Student: The target is the DUF1203 domain-containing protein from Paremcibacter congregatus.

Target sequence: MRRQQMSFIFNALDDREFSHLYGLSDAELAAQGVVTRIADSPSFPCRVTLEGARIGERVLLLNHTHLDVNSPYRASYAIYVRDGAKTRRLAPGELPDYLQNAQIALRAFDRKALLVAYQLTPGSDAHDYLDEMLAQPEVAHVDVHFAGPGCYFGRVTRCP

Starting minibinder: RNMFFSEKQREMLHAFEAYAAQNGTQHAEKFFAFLDANPGPTEEEMKAFYKENFPEFYKEFFS

Structure prediction before any mutation:
């Protein structure tokens, strides 16, 4: 099936938001409300690299406001960032491999951050749903969350 | 069409936005937990969510 008139970008978080935390000691991080973990399973998805941390890798656990607007959908969630992470840049229409076997929720918002669409899907099926959501002119962005725990993972926008 | 909220569902969502702005309340955590458990909800299921979780709003909007 051919995509109609559009492609999208899956956006990672900007590493410049977190780089002041990189390389700090556990005590220095704790003073800023940041918890450290050593990844011991695939379940440490980094929102900057859009990949799971490698086993034995140091990760930062911190609170991030992913929808920072005056709407009933204003929300923050604890997220992982791999220590030293650099922002992943995905190609148009590309989805992170990390999501392929995950159950995810697609939350589509208008320019006033009001919810206009919602879809629960395995990540392997998400591309067509994202195409359909972003084809609607009133959709400004789609936020991708893990289903169940509800953690924010990334944001999808139309390609300019 | 399971992805997109109907006009009446959007009306409920927009009405709650106005209520929340006036009353300093939020529903995001509860609402997305509801959607994760009830994907593609009907209008009646959304009304029940608001009745259960935000009865003051429900009384004002659905009177």
């Amino acid at each position: 099936m051919r995509r109609q008139q559009m492609s999208f970008i899956f956006n990672a978080l900007d590493d410049r938001e977190f780089s002041h935390l990189y390389g700090l000691s556990d005590a220095e991080l704790a003073a800023q409300g940041v918890v450290t973990r050593i990844a011991d399973s695939p379940s440490f998805p980094c929102r900057v690299t859009l990949e799971g941390a490698r086993i034995g890798e140091r990760v930062l656990l911190l609170n991030h406001t992913h929808l920072d607007v005056n709407s009933p959908y204003r929300a923050s969630y604890a997220i992982y960032v791999r220590d030293g992470a650099k922002t992943r840049r995905l190609a148009p229409g590309e989805l992170p491999d990390y999501l392929q076997n995950a159950q995810i929720a697609l939350r589509a918002f208008d320019r006033k951050a009001l919810l206009v669409a919602y879809q629960l899907t395995p990540g392997s099926d998400a591309h067509d749903y994202l195409d359909e959501m972003l084809a609607q002119p009133e959709v400004a962005h789609v936020d991708v969350h893990f289903a169940g725990p509800g953690c924010y993972f990334g944001r999808v926008t139309r390609c300019p | 069409r399971n992805m997109f909220f109907s006009e009446k569902q959007r009306e409920m969502l927009h009405a709650f936005e106005a209520y929340a702005a006036q009353n300093g309340t939020q529903h995001a955590e509860k609402f997305f937990a509801f959607l994760d458990a009830n994907p593609g909800p009907t209008e009646e299921e959304m009304k029940a969510f608001y009745k259960e979780n935000f009865p003051e709003f429900y009384k004002e909007f659905f009177s």

Tutor: Every structure and binding outcome here is a computed prediction, with no experiment behind it.

Student: Is the binder with H14R and E17L predicted to bind more strongly or more weakly?

Tutor: More strongly. Both sit in helix 1. R14 keeps the histidine's contact with target L114, while L17 stays against target P72 and trades L114 for Y73. Binder F4 also gains target M133 and V139. Closer nonpolar packing may help, though neither mutation can take sole credit. This becomes the best design so far.

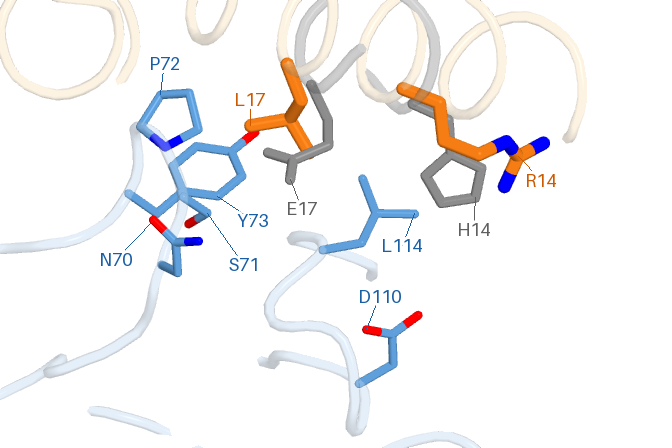
H14R and E17L near target P72, Y73 and L114, with old side chains gray, new ones orange and target residues blue. Here and below, any dashes link polar atoms that lie close in one sampled model; the description keeps to bonds found in a majority of the models.

Student: Would adding F5E and L17M be a predicted gain or loss?

Tutor: A large loss, with no reliable placement on the target. F5, in the binder's opening loop, lay along target L115 through Y118 and made a backbone hydrogen bond with V116. Glutamate probably suits that largely nonpolar strand poorly, though the more flexible methionine may contribute. We keep neither.

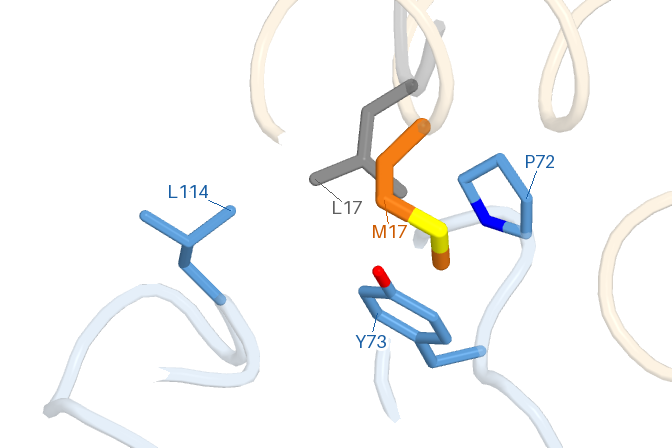
L17M overlaid on the earlier pose, near target P72, Y73 and L114.

Student: Do F5L and F32L cost us any predicted binding?

Tutor: Yes, a great deal, and the docking becomes uncertain. F32, in helix 2, touched target Y73, R107 and L115. Leucine keeps both sites hydrophobic but offers less surface than a ring, so one or both may be underfilled. Both are dropped.

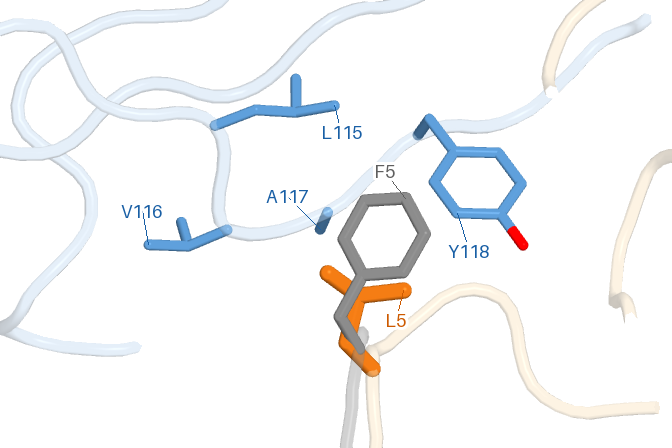
F5L beside target L115, V116, A117 and Y118.

Student: With L17F and L35Y, is the predicted binding stronger or weaker?

Tutor: Much weaker, and no clear arrangement emerges. L17 rested against target P72 and Y73, and L35, in helix 2, against target Y118. Rigid aromatic rings may be too bulky for these spots, so the leucines stay.

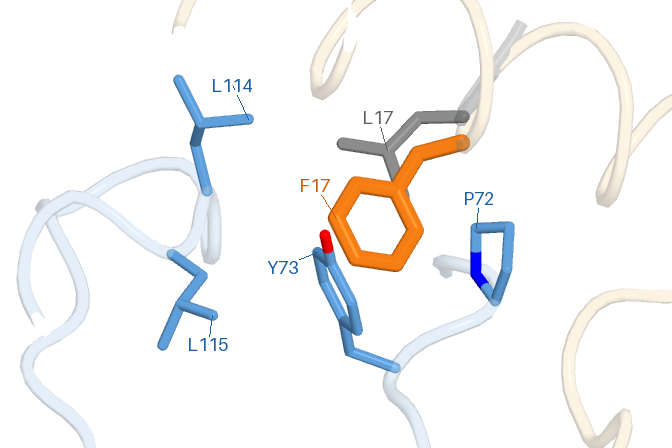
L17F overlaid on the earlier pose, near target P72, Y73, L114 and L115.

Student: Would M3A with F5W be a gain or a loss in the predictions?

Tutor: A heavy loss, without a trustworthy complex. M3, in the opening loop, hydrogen-bonded backbone to backbone with target Y118 and touched Q119, E132 and M133. Alanine could keep that bond but little of the packing, and tryptophan may crowd the space F5 filled. Neither is retained.

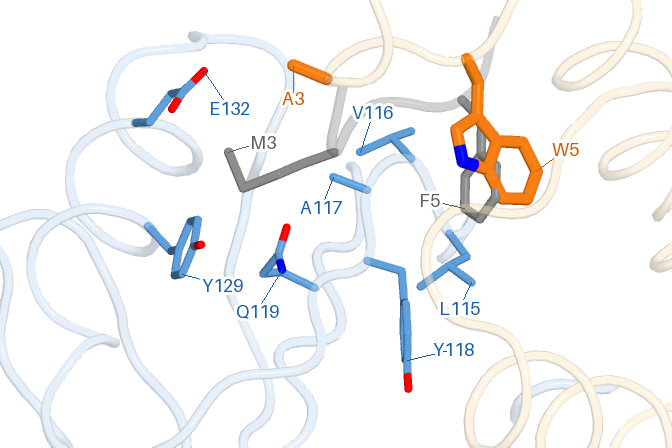
M3A and F5W overlaid on the earlier pose, near target L115 through Q119, Y129 and E132.

Student: Is there a predicted cost to L13F, A21I and F32R?

Tutor: Yes, a steep one, and the binder's position is unresolved. In helix 1, L13 only grazed target Y73, L114 and L115, and A21 grazed P72. Enlarging them could crowd the interface, while R32 would bring a positive charge near target R107, a plausible repulsion. We discard all three.

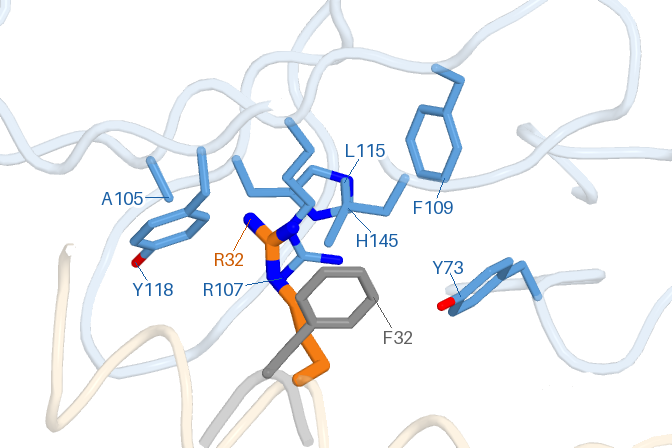
F32R overlaid on the earlier pose, near target Y73, R107, L115 and Y118.

Student: Is binding expected to be stronger or weaker with F4E, L17M and D36E?

Tutor: Far weaker, with no dependable binding geometry. F4, in the opening loop, covered target A117, M133, Q136 and V139, a mostly nonpolar patch that probably disfavors a charge. Lengthening D36 in helix 2 could also disturb its hydrogen bond to target Y118, and the part played by M17 is unclear. None is kept.

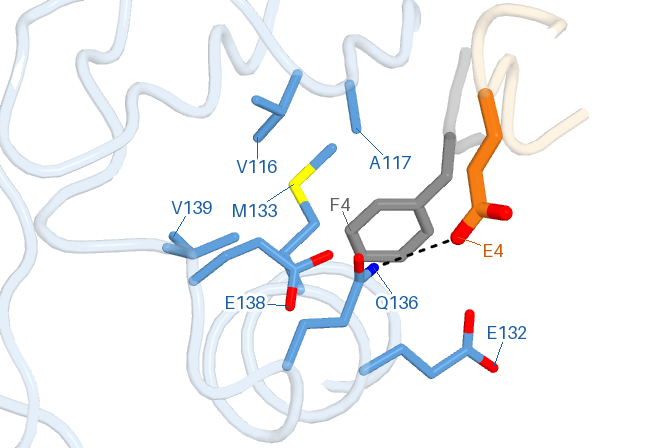
F4E near target A117, E132, M133, Q136 and V139.

Student: Are F4W and R10P a modelled gain or loss?

Tutor: A major loss, leaving the placement in doubt. R10, in helix 1, touched target V116 and formed a salt bridge with E138. Proline cannot make that bridge and tends to break helices, while tryptophan may overfill the patch under F4. The best design so far stands.

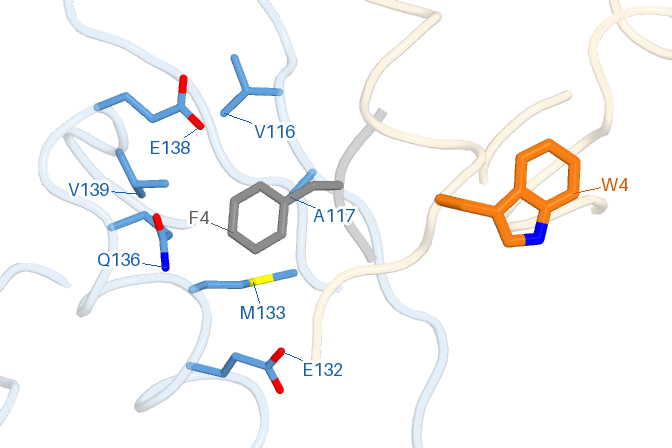
F4W overlaid on the earlier pose, near target A117, M133, Q136 and V139.

Student: Do L17E, N23M and F32L cost anything in predicted binding?

Tutor: No, they gain binding. The restored E17 loses leucine's contact with target P72, but touches Y73 and L114 and hydrogen-bonds to Y73 and the L115 backbone. Binder R14 now bonds to that backbone too, so this polar network may be what helps. L32 keeps target Y73 and R107, giving up L115, and M23, in helix 1, has no lasting contact. Binder F5 loses its backbone bond to target V116. All three carry forward.

Student: What does that say about the earlier F5L and F32L pair?

Tutor: Leucine can work at 32, which casts suspicion on F5L, although the surrounding sequence differs.

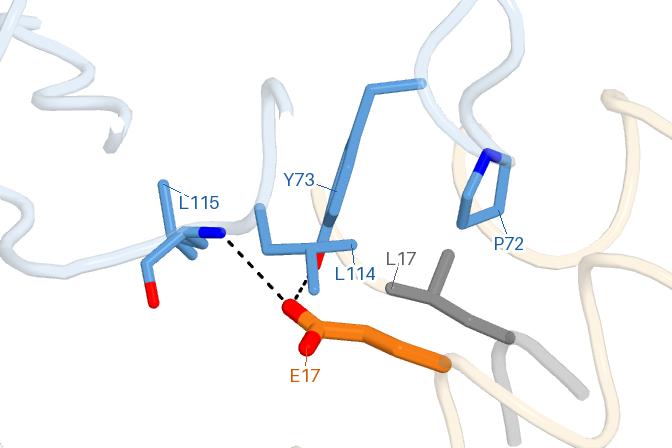
L17E beside target P72, Y73, L114 and L115.

Student: Do A20S and A28I make the predicted binding stronger or weaker?

Tutor: Weaker. A20, in helix 1, brushed target P72, and serine makes no stable contact. I28, in helix 2, touches target P72 and Y73 just as alanine did, but binder E17 loses its bond to the target L115 backbone, and binder L13 loses L115 too. The branched side chain may nudge the helices out of position. Both alanines stay.

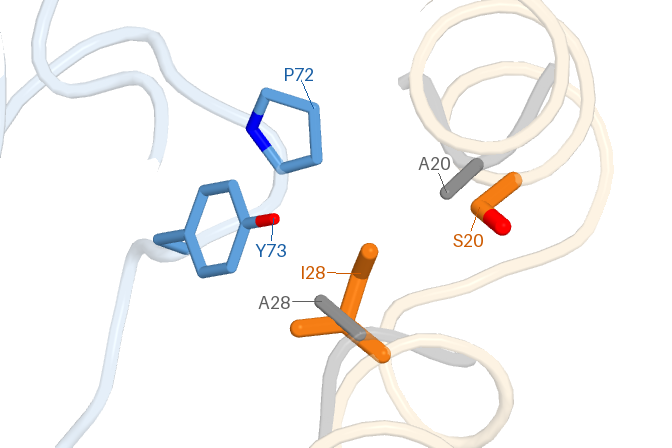
A20S and A28I near target P72 and Y73.

Student: Would A20G and L35D count as a predicted gain or loss?

Tutor: A severe loss, with no convincing docked structure. L35 leaned on target Y118 and hydrogen-bonded to it through the backbone. Aspartate would put a charge against that ring, and glycine may loosen helix 1. We leave both behind.

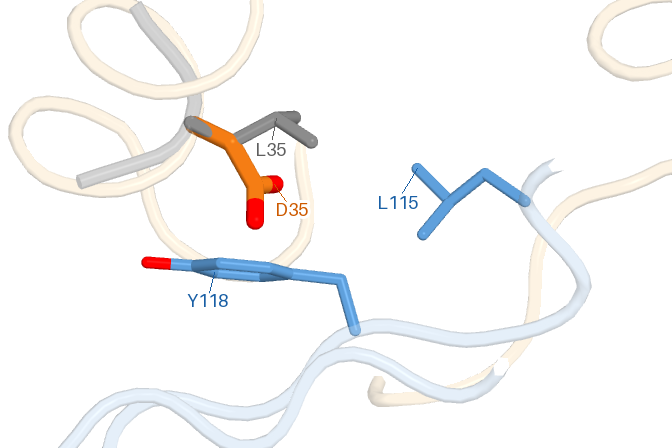
L35D overlaid on the earlier pose, near target L115 and Y118.

Student: Do S6T, T25N and G40D carry a cost in modelled binding?

Tutor: Yes, a large one, and the complex becomes uncertain. Only T25, in helix 2, had a consistent contact, with target R74. S6 and G40 lie in loops, where their replacements might alter the backbone's shape, but the contacts don't explain so big a drop. None goes forward.

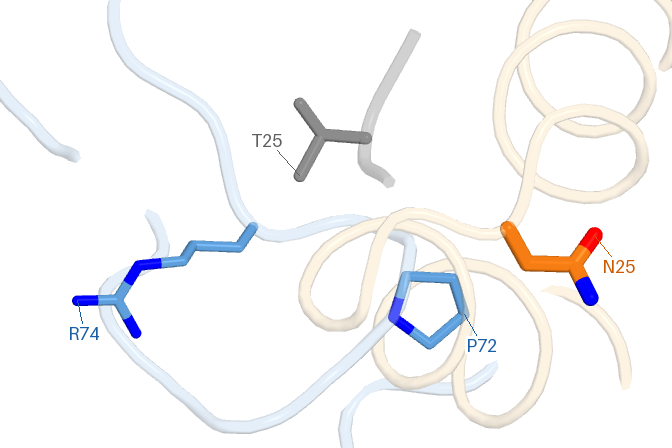
T25N overlaid on the earlier pose, near target P72 and R74.

Student: Stronger or weaker predicted binding for A21L with D36N?

Tutor: Stronger. A21 touched only target P72, whereas leucine reaches N70, S71 and P72. N36 gives up aspartate's hydrogen bonds to target Y118 and only skims the area, and binder L35 loses its bond there too. However, binder R14 gains packing with target L114, E17 with P72, and L32 with Y118. The wider coverage plausibly outweighs the lost bonds, though neither mutation is tested alone. This is now the best design so far.

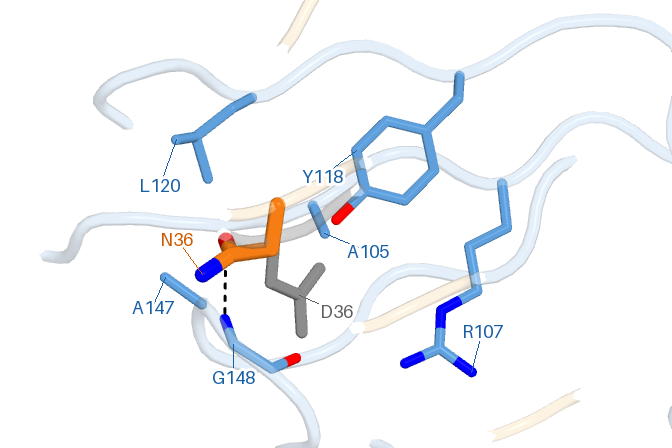
D36N near target R107, Y118, L120, A147 and G148.

Student: Are E17L, L21A and L35F expected to bring a gain or a loss?

Tutor: A big loss, with no well-defined fit. Leucine cannot make E17's hydrogen bonds to target Y73 and L115, alanine shortens the reach toward target N70 and S71, and phenylalanine may crowd target Y118. L17 and A21 both appeared in an earlier improvement, so either their setting matters or F35 does the damage. We keep none.

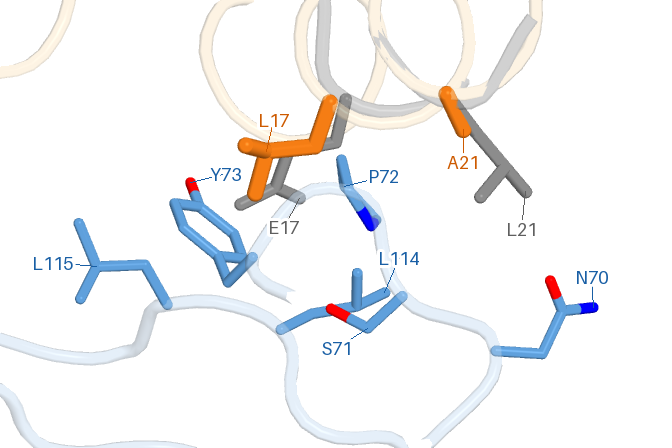
E17L and L21A overlaid on the earlier pose, near target N70 through Y73, L114 and L115.

Student: Do E17A and L21F cost us in the binding prediction?

Tutor: Yes, heavily, and the binder finds no reliable position. Alanine removes the carboxylate that linked target Y73 and L115, and a ring at 21 may fit the target's N70 to P72 loop less well than leucine. Both are set aside.

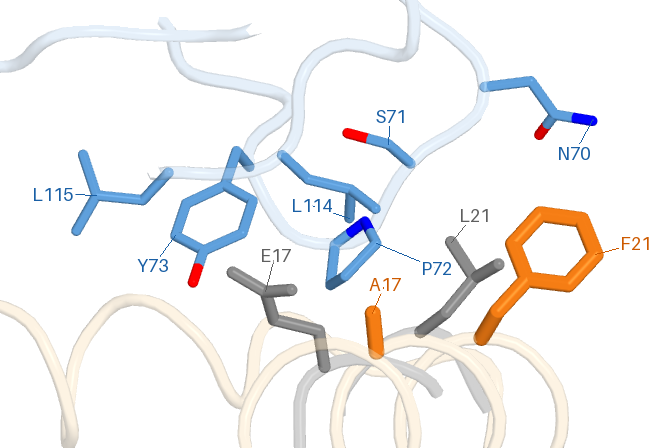
E17A and L21F near target N70 through Y73, L114 and L115.

Student: With F4H, E17S and A20P, should we expect stronger or weaker binding?

Tutor: Much weaker, with the docking unsettled. Histidine is smaller and more polar than F4, which touched target V116, A117, E132 and Q136. Serine is probably too short for E17's hydrogen bonds, and proline could kink helix 1. The best design so far is unchanged.

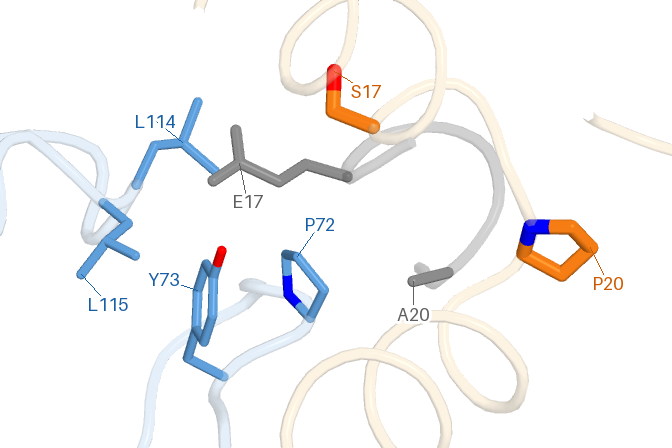
E17S and A20P overlaid on the earlier pose, near target P72, Y73, L114 and L115.

Student: Would E29Q, K47E and F61H be a computed gain or loss?

Tutor: A gain. None of the original residues had a persistent target contact. Q29, in helix 2, now lightly brushes target Y73, R74 and A75, while E47 in helix 3 and H61 in helix 4 still make none. Binder F5 even loses target A117, and L32 loses Y118, so the contacts don't explain the improvement. All three are kept.

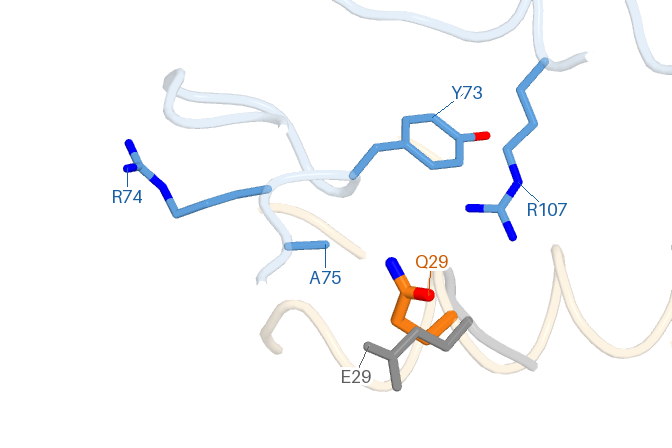
E29Q near target Y73, R74, A75 and R107.

Student: Which design is best overall?

Tutor: That last one, with a confidently modelled interface and far better predicted binding than the start. It carries H14R, A21L, N23M, E29Q, F32L, D36N, K47E and F61H.

Final sequence: RNMFFSEKQREMLRAFEAYALQMGTQHAQKFLAFLNANPGPTEEEMEAFYKENFPEFYKEHFS

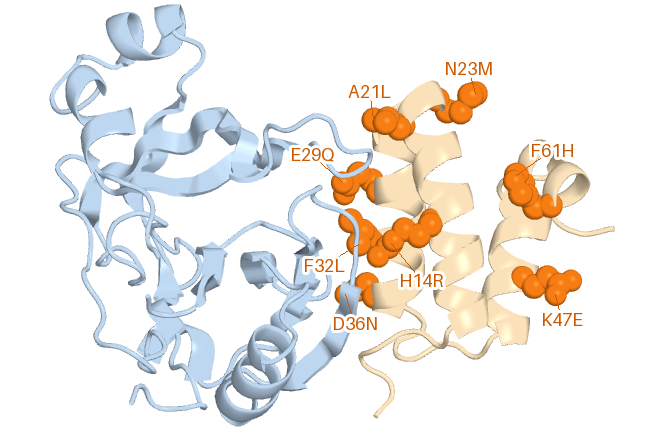
The final complex, with the target pale blue, the binder pale orange and side chains that differ from the start as orange spheres.

Student: So what does this target want from a binder?

Tutor: The predictions favor hydrophobic M3, F4 and F5 along the target's strand from L115 to Q119 and its neighboring helix, with M3's backbone bonded to Y118. In binder helix 1, they favor R10 pairing with target E138, R14 and E17 hydrogen-bonding to the target L115 backbone, E17 also bonding to Y73, and L21 covering target N70 to P72. In helix 2, they favor a small A28 against target P72 and Y73, leucine or phenylalanine at 32 beside target Y73 and R107, and L35 against target Y118.

They disfavor charges at binder positions 4, 5, 32 and 35, larger rings at 4 and 5, aromatics at 35, very short side chains at 17, and proline or glycine within helix 1. Since every design combines mutations, each of these preferences remains an inference.